# A minibinder for a DUF3558 domain-containing protein

The target is a DUF3558 domain-containing protein from Amycolatopsis sp. WAC 01375.

Target sequence: MTTLLDGIRRNVAQGPRSMPVHSYPAPYDLVADPCAAFPAEVFTTITERPTDGLQRDLFSLSETPGSKHNSVEMRCDRAGQVALSEGIAPSVTVSQTVLSVPDPAAAIASVREQCDFSQGEPLSRPIGEASCGDFGADGGQVLFQSGRAMVRISLIAAKTDPATTRENLLKGAEAVYARLTPSP

Starting binder: MEYLKIIAPDLSDEELEEIYDIFKENGNDPELDLESGSVSVEIEYNLGSDLYSDAPDVKNLRIETIRREPQ

This is the structural model for those sequences.
């Protein structure tokens, strides 16, 4: 792959950039970096715990031959610190899926379809034009549309009571939504 | 410091070896896994974000990074 290899060569030679702007290949155009929309402060809002100091990113481009609904997915995962006696550390993942179809109606439909499939409940404070939540004893997830993207925020191994966890996850989702800004 | 893993199962062995060689030639210590179609390396800068910016033309490309938050 000439383009990928040339990119690796160039970027290894250039060294670090302090403020990258994600530039996906057409038709996925510029979208916000989910890790920029999900700073450590928001993790602490959700979990009431500090992060372990690490940021974990995933970029995934998947193409199915013949599909008109290919997508790019970006994930940002953050984990907390716990003592060994507290068991599994809390973890929050923000996943942004950008569809190849630019019309926001595709993202709205995708969120509604996922919400129906998972039997998600309406949020007490709706986010975007389509949203739902799925909350349990030890965490949950919030799914919402933002522009042409479907955004999922998942929490596992929560260390707060279920009612606090639900409200904190919703607050975190609102904070992520506010930070997702499309480029002009 | 960033841990970077490039997973591209549709690349040929030769192309994956070329990625490995690029990192090696630049003073890094990469690992190559031809069965999974991946190259991984620990490097001093945020290369993963820059690869997104170059708009990869590889099908089924996955890029994983782990990095320490600035204080």
């Amino acid at each position: 792959m000439t383009t990928l290899l040339d990119g690796i060569r160039r970027n290894v030679a250039q060294g670090p950039r302090s403020m990258p702007v994600h530039s996906y290949p057409a038709p996925y155009d510029l979208v916000a970096d989910p890790c920029a929309a999900f700073p450590a402060e928001v993790f602490t809002t959700i979990t009431e715990r500090p992060t372990d100091g690490l940021q974990r990113d995933l970029f995934s481009l998947s193409e199915t031959p013949g599909s008109k609904h290919n997508s790019v997915e970006m994930r940002c995962d953050r984990a907390g610190q716990v003592a060994l006696s507290e068991g599994i550390a809390p973890s929050v993942t923000v996943s942004q899926t950008v569809l190849s179809v630019p019309d926001p109606a595709a993202a709205i439909a995708s969120v509604r379809e996922q919400c129906d499939f998972s039997q998600g409940e309406p949020l007490s404070r709706p986010i975007g034009e389509a949203s739902c939540g799925d909350f349990g004893a030890d965490g949950g997830q919030v799914l919402f549309q933002s522009g042409r993207a479907m955004v999922r925020i998942s929490l596992i191994a929560a260390k707060t009571d279920p009612a606090t966890t639900r409200e904190n996850l919703l607050k975190g989702a609102e904070a992520v939504y506010a930070r997702l800004t499309p480029s002009p | 410091m960033e841990y970077l893993k490039i997973i591209a199962p549709d690349l040929s062995d030769e192309e994956l070896e070329e990625i490995y060689d690029i990192f090696k030639e630049n003073g890094n210590d990469p690992e190559l896994d031809l069965e999974s179609g991946s190259v991984s390396v620990e490097i001093e800068y945020n290369l993963g974000s820059d690869l997104y910016s170059d708009a990869p033309d590889v099908k089924n490309l996955r890029i994983e990074t782990i990095r320490r938050e600035p204080q």

All structures and binding effects here are model predictions, and experiments might show otherwise.

## Tyrosine 52 to arginine, aspartate 57 to leucine

The binder takes two changes: tyrosine 52 to arginine and aspartate 57 to leucine. Predicted binding is about the same, so the starting design stays. In helix 2, Arg52 trades target His22 and Met74 for Tyr24 and a salt bridge to target Asp57, while keeping Phe59. In the following loop, Leu57 loses the hydrogen bond to target Thr3. Gains and losses may cancel.

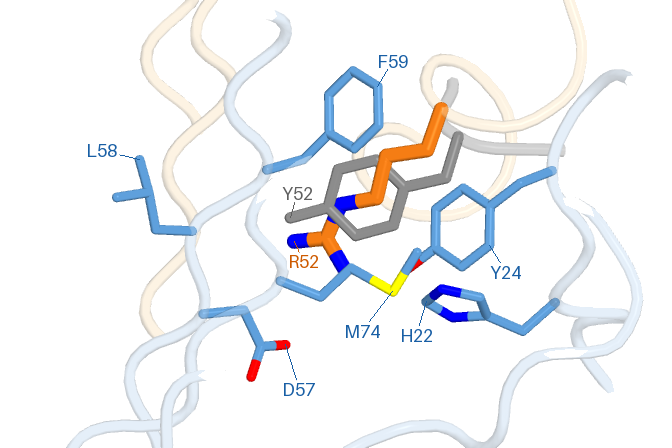
Tyrosine 52 to arginine near target His22, Tyr24, Asp57 and Phe59, with the old side chain gray, the new one orange and target residues blue. Only one of the repeated predictions is pictured each time, with dashes for its possible hydrogen bonds; the discussion ignores those that don't recur across predictions.

## Asparagine 60 to glutamine

Carrying asparagine 60 to glutamine, the modelled complex appears far less stable. Asn60, in strand 4, pairs its backbone with target Leu61. The variant cannot be placed reliably on the target, so contacts cannot explain why a slightly longer amide costs so much.

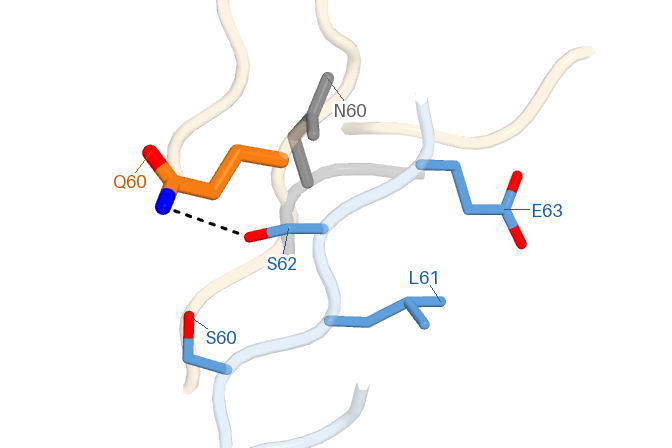
Asparagine 60 to glutamine, with target Ser60, Leu61, Ser62 and Glu63.

## Serine 49 to phenylalanine, aspartate 50 to threonine, aspartate 54 to proline

The short prediction for serine 49 to phenylalanine, aspartate 50 to threonine and aspartate 54 to proline: likely better binding. All three helix 2 changes are carried forward. Phe49 finds no lasting contact. Thr50 replaces a salt bridge to target Arg17 with hydrogen bonds to Asn11 and Arg17. Pro54 gives up target Arg10 and Asn11 to rest against Pro25. Uncharged residues may seat this helix better.

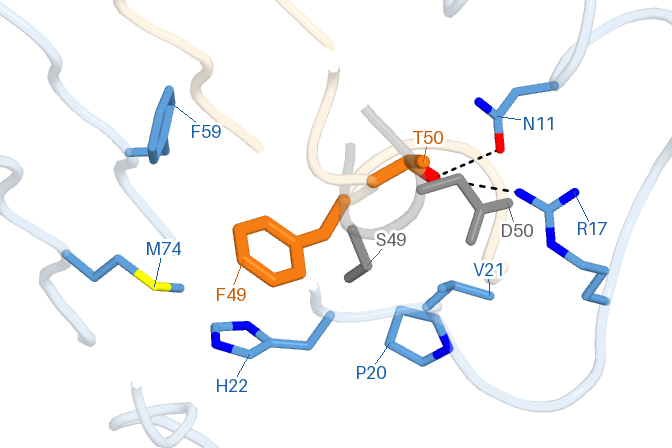
Serine 49 to phenylalanine and aspartate 50 to threonine, with target Asn11, Arg17, Pro20 and His22.

## Glutamate 18 to arginine, lysine 59 to threonine, glutamate 69 to glutamine

This variant combines glutamate 18 to arginine, lysine 59 to threonine and glutamate 69 to glutamine. Predicted binding declines, and it is dropped. Arg18 in helix 1 still touches target Leu5, and Thr59 keeps the loop's backbone bond to target Glu63. Near the binder's end, Gln69 hydrogen-bonds to target Gln55 and Arg78 but cannot form the salt bridge to Arg78, a plausible cost.

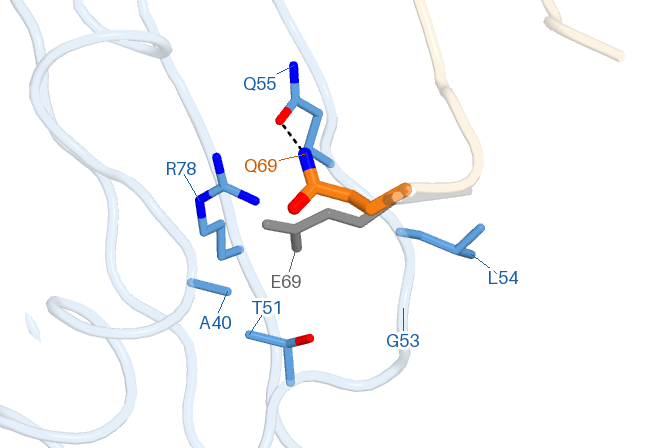
Glutamate 69 to glutamine, with target Gly53, Gln55 and Arg78.

## Isoleucine 19 to valine, leucine 51 to glutamate, isoleucine 63 to threonine

With isoleucine 19 to valine, leucine 51 to glutamate and isoleucine 63 to threonine, the modelled complex appears less stable than the best design so far. Val19 retains target Leu5 and Ile8, and position 51 makes little contact either way. Thr63 keeps strand 4's backbone bond to target Phe59 but loses the packing against it, perhaps because threonine is smaller and more polar.

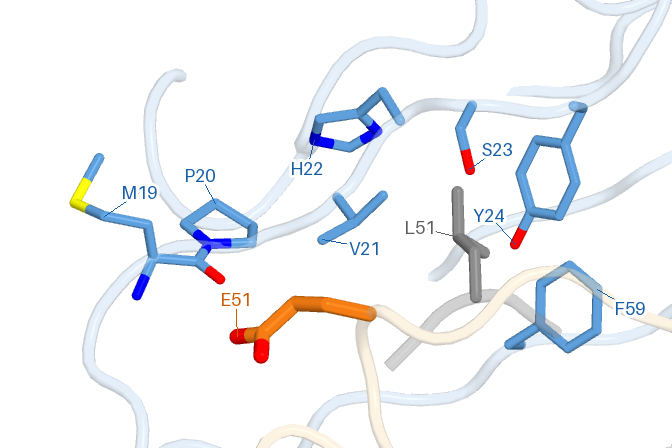
Leucine 51 to glutamate, with target Pro20, His22 and Phe59.

## Isoleucine 19 to glutamine, asparagine 26 to leucine, isoleucine 63 to valine

In brief, isoleucine 19 to glutamine, asparagine 26 to leucine and isoleucine 63 to valine give much worse predicted binding. Val63 keeps both contacts with target Phe59, which points toward helix 1. There, polar Gln19 loses target Ile8, Leu26 shifts from target Val12 to Ala13, and binder Ile22 loses both Ile8 and Val12. The hydrophobic fit between the helices probably suffers.

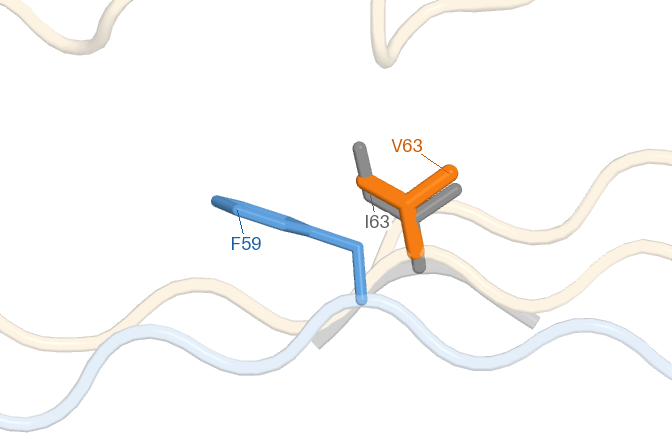
Isoleucine 63 to valine, with target Phe59.

## Tyrosine 52 to alanine, lysine 59 to glutamate

The binder receives tyrosine 52 to alanine and lysine 59 to glutamate. The predicted outcome is a decline, so neither stays. Tyr52 only grazes the target in the best design so far, as does Ala52 here. Glu59 loses the backbone bond to target Glu63 and lies against that residue, where like charges may repel.

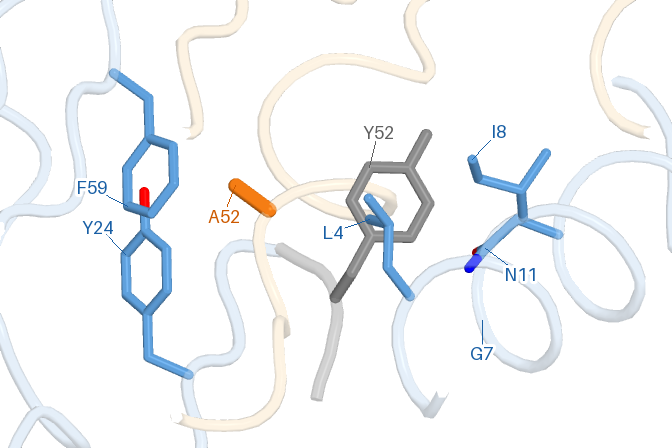
Tyrosine 52 to alanine, with target Asn11, Tyr24 and Phe59.

## Threonine 50 to aspartate, proline 54 to aspartate

Carrying threonine 50 to aspartate and proline 54 to aspartate, the complex is predicted to be less stable. Asp54 regains target Arg10 and Asn11, but Asp50 only brushes Asn11 and Arg17, and binder contacts with target Thr3, Leu4 and Glu63 disappear. Since Phe49 remains, this reversal supports keeping Thr50 and Pro54 as a pair.

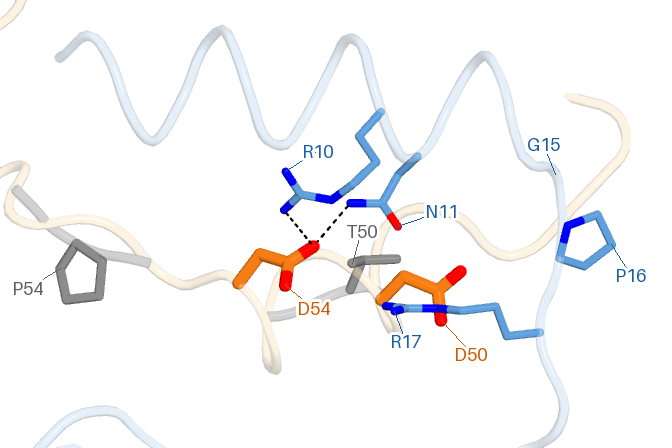
Proline 54 and threonine 50 to aspartate near target Arg10, Asn11 and Arg17, with the old binder overlaid on the new pose.

## Proline 54 to histidine, leucine 61 to tyrosine, arginine 68 to leucine

The forecast for proline 54 to histidine, leucine 61 to tyrosine and arginine 68 to leucine: likely worse binding. His54 loses target Pro25, and Leu68 scarcely reaches target Leu54, which Arg68 lay against. Tyr61 keeps its strand pairing but exchanges target Leu4 for Leu61, while binder Ile63 loses target Phe59. The bulkier ring may disturb this patch.

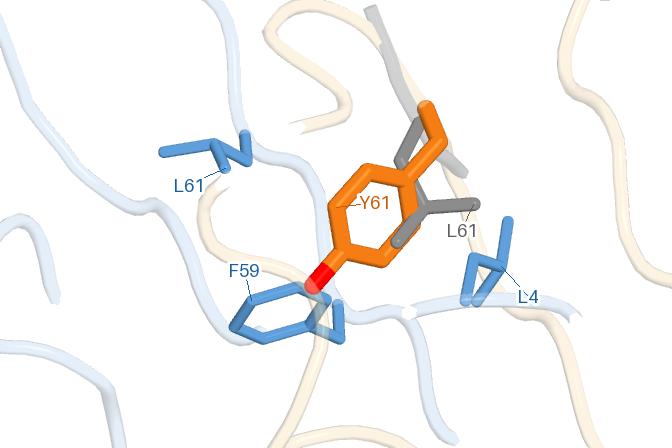
Leucine 61 to tyrosine, with target Leu4, Phe59 and Leu61.

## Phenylalanine 49 to valine, arginine 67 to histidine

Two changes are made: phenylalanine 49 to valine and arginine 67 to histidine. Predicted binding improves, and both are kept. Neither residue at 49 holds a steady contact. His67 preserves strand 4's backbone bond and packing with target Gln55 but gives up the salt bridge to target Asp57. Binder Leu51 regains target Ile8, which may help, though the contacts leave the gain largely unexplained.

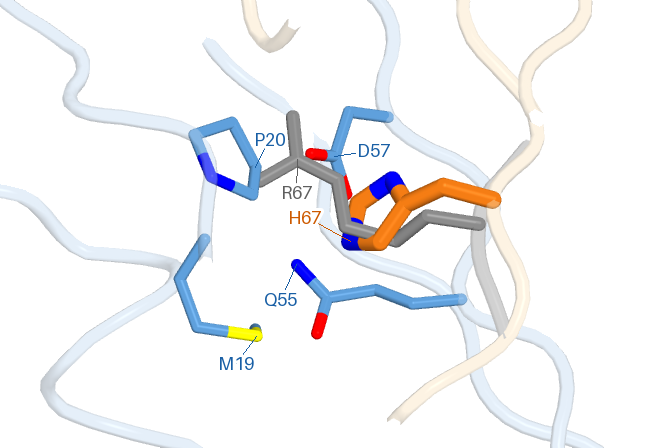
Arginine 67 to histidine, with target Gln55 and Asp57.

## Proline 9 to alanine, valine 49 to phenylalanine, histidine 67 to arginine

With proline 9 to alanine, valine 49 to phenylalanine and histidine 67 to arginine, the modelled complex appears less stable than the best design so far. Loop position 9 has no lasting target contact either way. Arg67 restores the salt bridge to target Asp57. Phe49 now meets target Ile8, while binder Ile6 and Leu51 lose it, so the ring may be displacing them.

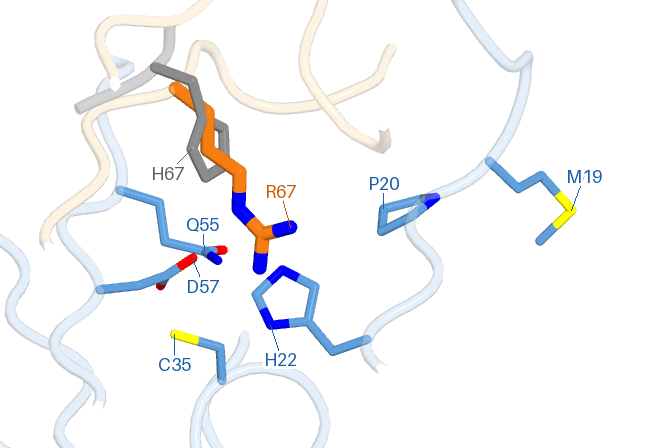
Histidine 67 to arginine, with target Gln55 and Asp57.

## Proline 56 to serine

The short prediction for proline 56 to serine: likely better binding, and the change is kept. At the end of helix 2, Pro56 has no steady contact and Ser56 only skims target Thr3 and Pro25. Nearby, binder Thr50 gains a hydrogen bond to target Asn11, Tyr52 reaches Met74, and Pro54 forms a backbone bond with Leu4. A more flexible backbone may let the helix settle.

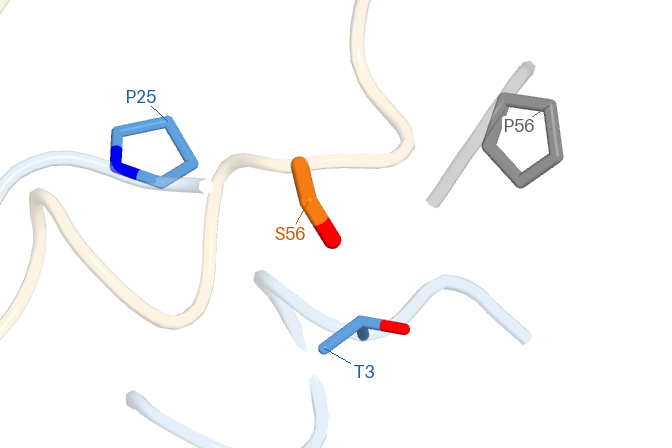
Proline 56 to serine near target Thr3 and Pro25, with the old binder overlaid on the new pose.

## Tyrosine 45 to lysine

One change is made: tyrosine 45 to lysine. Predicted binding declines, so tyrosine stays. In the loop before helix 2, its ring lies against target Gly15 and Pro16, whereas Lys45 hardly reaches Pro16. A flat ring probably covers this surface better than a flexible, charged chain.

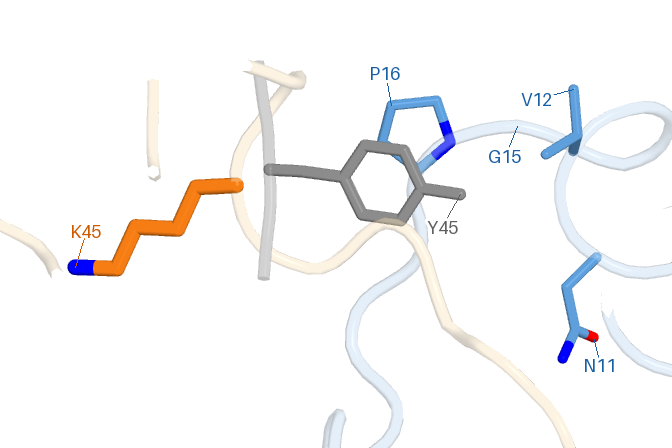
Tyrosine 45 to lysine, with target Asn11, Val12, Gly15 and Pro16.

## Alanine 55 to phenylalanine

Carrying alanine 55 to phenylalanine, the modelled complex appears far less stable. In helix 2, Ala55 lightly touches target Leu4, Phe59 and Leu61. Phe55 presses against Leu4 and Phe59, but binder Tyr45 loses target Gly15 and Pro16, and Ile6 loses Ile8. The ring likely wedges the binder out of position.

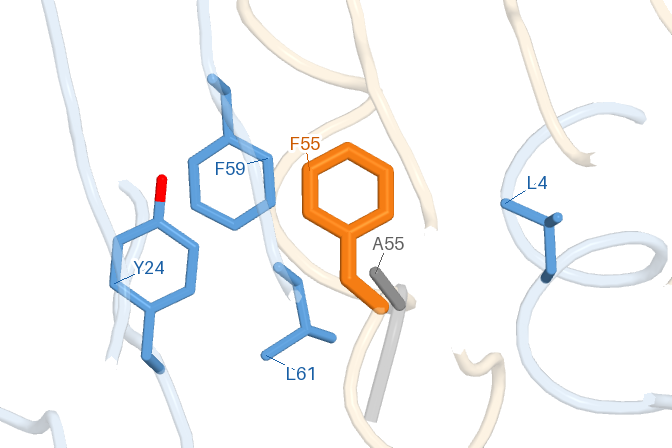
Alanine 55 to phenylalanine, with target Leu4, Tyr24, Phe59 and Leu61.

## Threonine 65 to serine

In brief, threonine 65 to serine gives better predicted binding and is kept. Both residues pair strand 4's backbone with target Asp57. Binder Glu69 gains target Thr51 and Leu54, and Glu15 gains Leu5, while Ile6 and Arg68 lose contact with the target. Removing a methyl group may let the strand shift, but the local contacts show no cause.

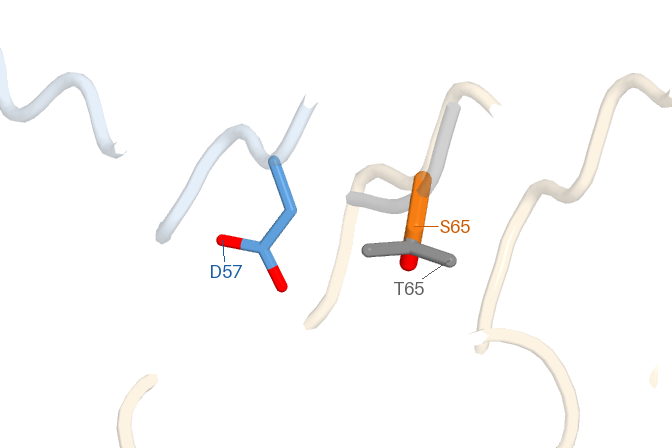
Threonine 65 to serine, with target Asp57.

## The resulting design

The best design overall carries Val49, Thr50, Pro54, Ser56, Ser65 and His67. It is predicted to bind far better than the start, with a confidently modelled interface.

Final binder: MEYLKIIAPDLSDEELEEIYDIFKENGNDPELDLESGSVSVEIEYNLGVTLYSPASDVKNLRIESIHREPQ

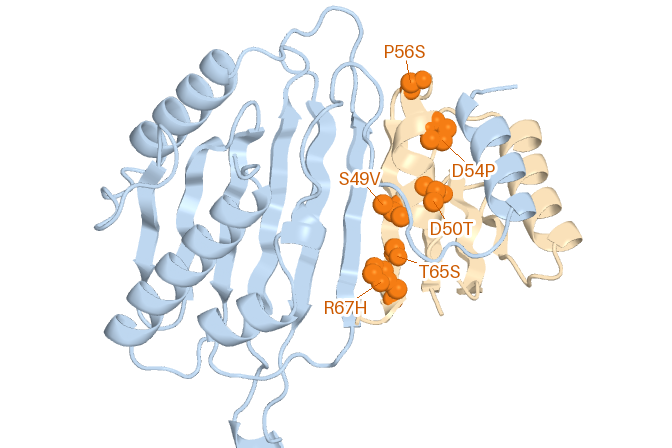
The final complex, with the target pale blue, the binder pale orange and side chains that differ from the start as orange spheres.

## What this target wants

The predictions favor hydrophobic cover for target Leu5, Ile8 and Val12, supplied by binder Ile19, Ile22 and Phe23, and an aromatic Tyr45 over target Gly15 and Pro16. In helix 2, they favor Thr50 bonding to target Asn11, together with Pro54, a small residue at 55 and serine at 56.

Along strand 4, they favor backbone pairing with target Gln55, Asp57, Phe59 and Leu61, with Asn60 retained, aliphatic side chains at 61 and 63, and serine at 65. His67 does well alongside Val49, and Glu69 complements target Arg78.

They most clearly disfavor glutamine at 60, lysine at 45 and phenylalanine at 55. Polar residues at 19 and 63 and glutamate at 59 also look risky, though these appear only alongside other changes.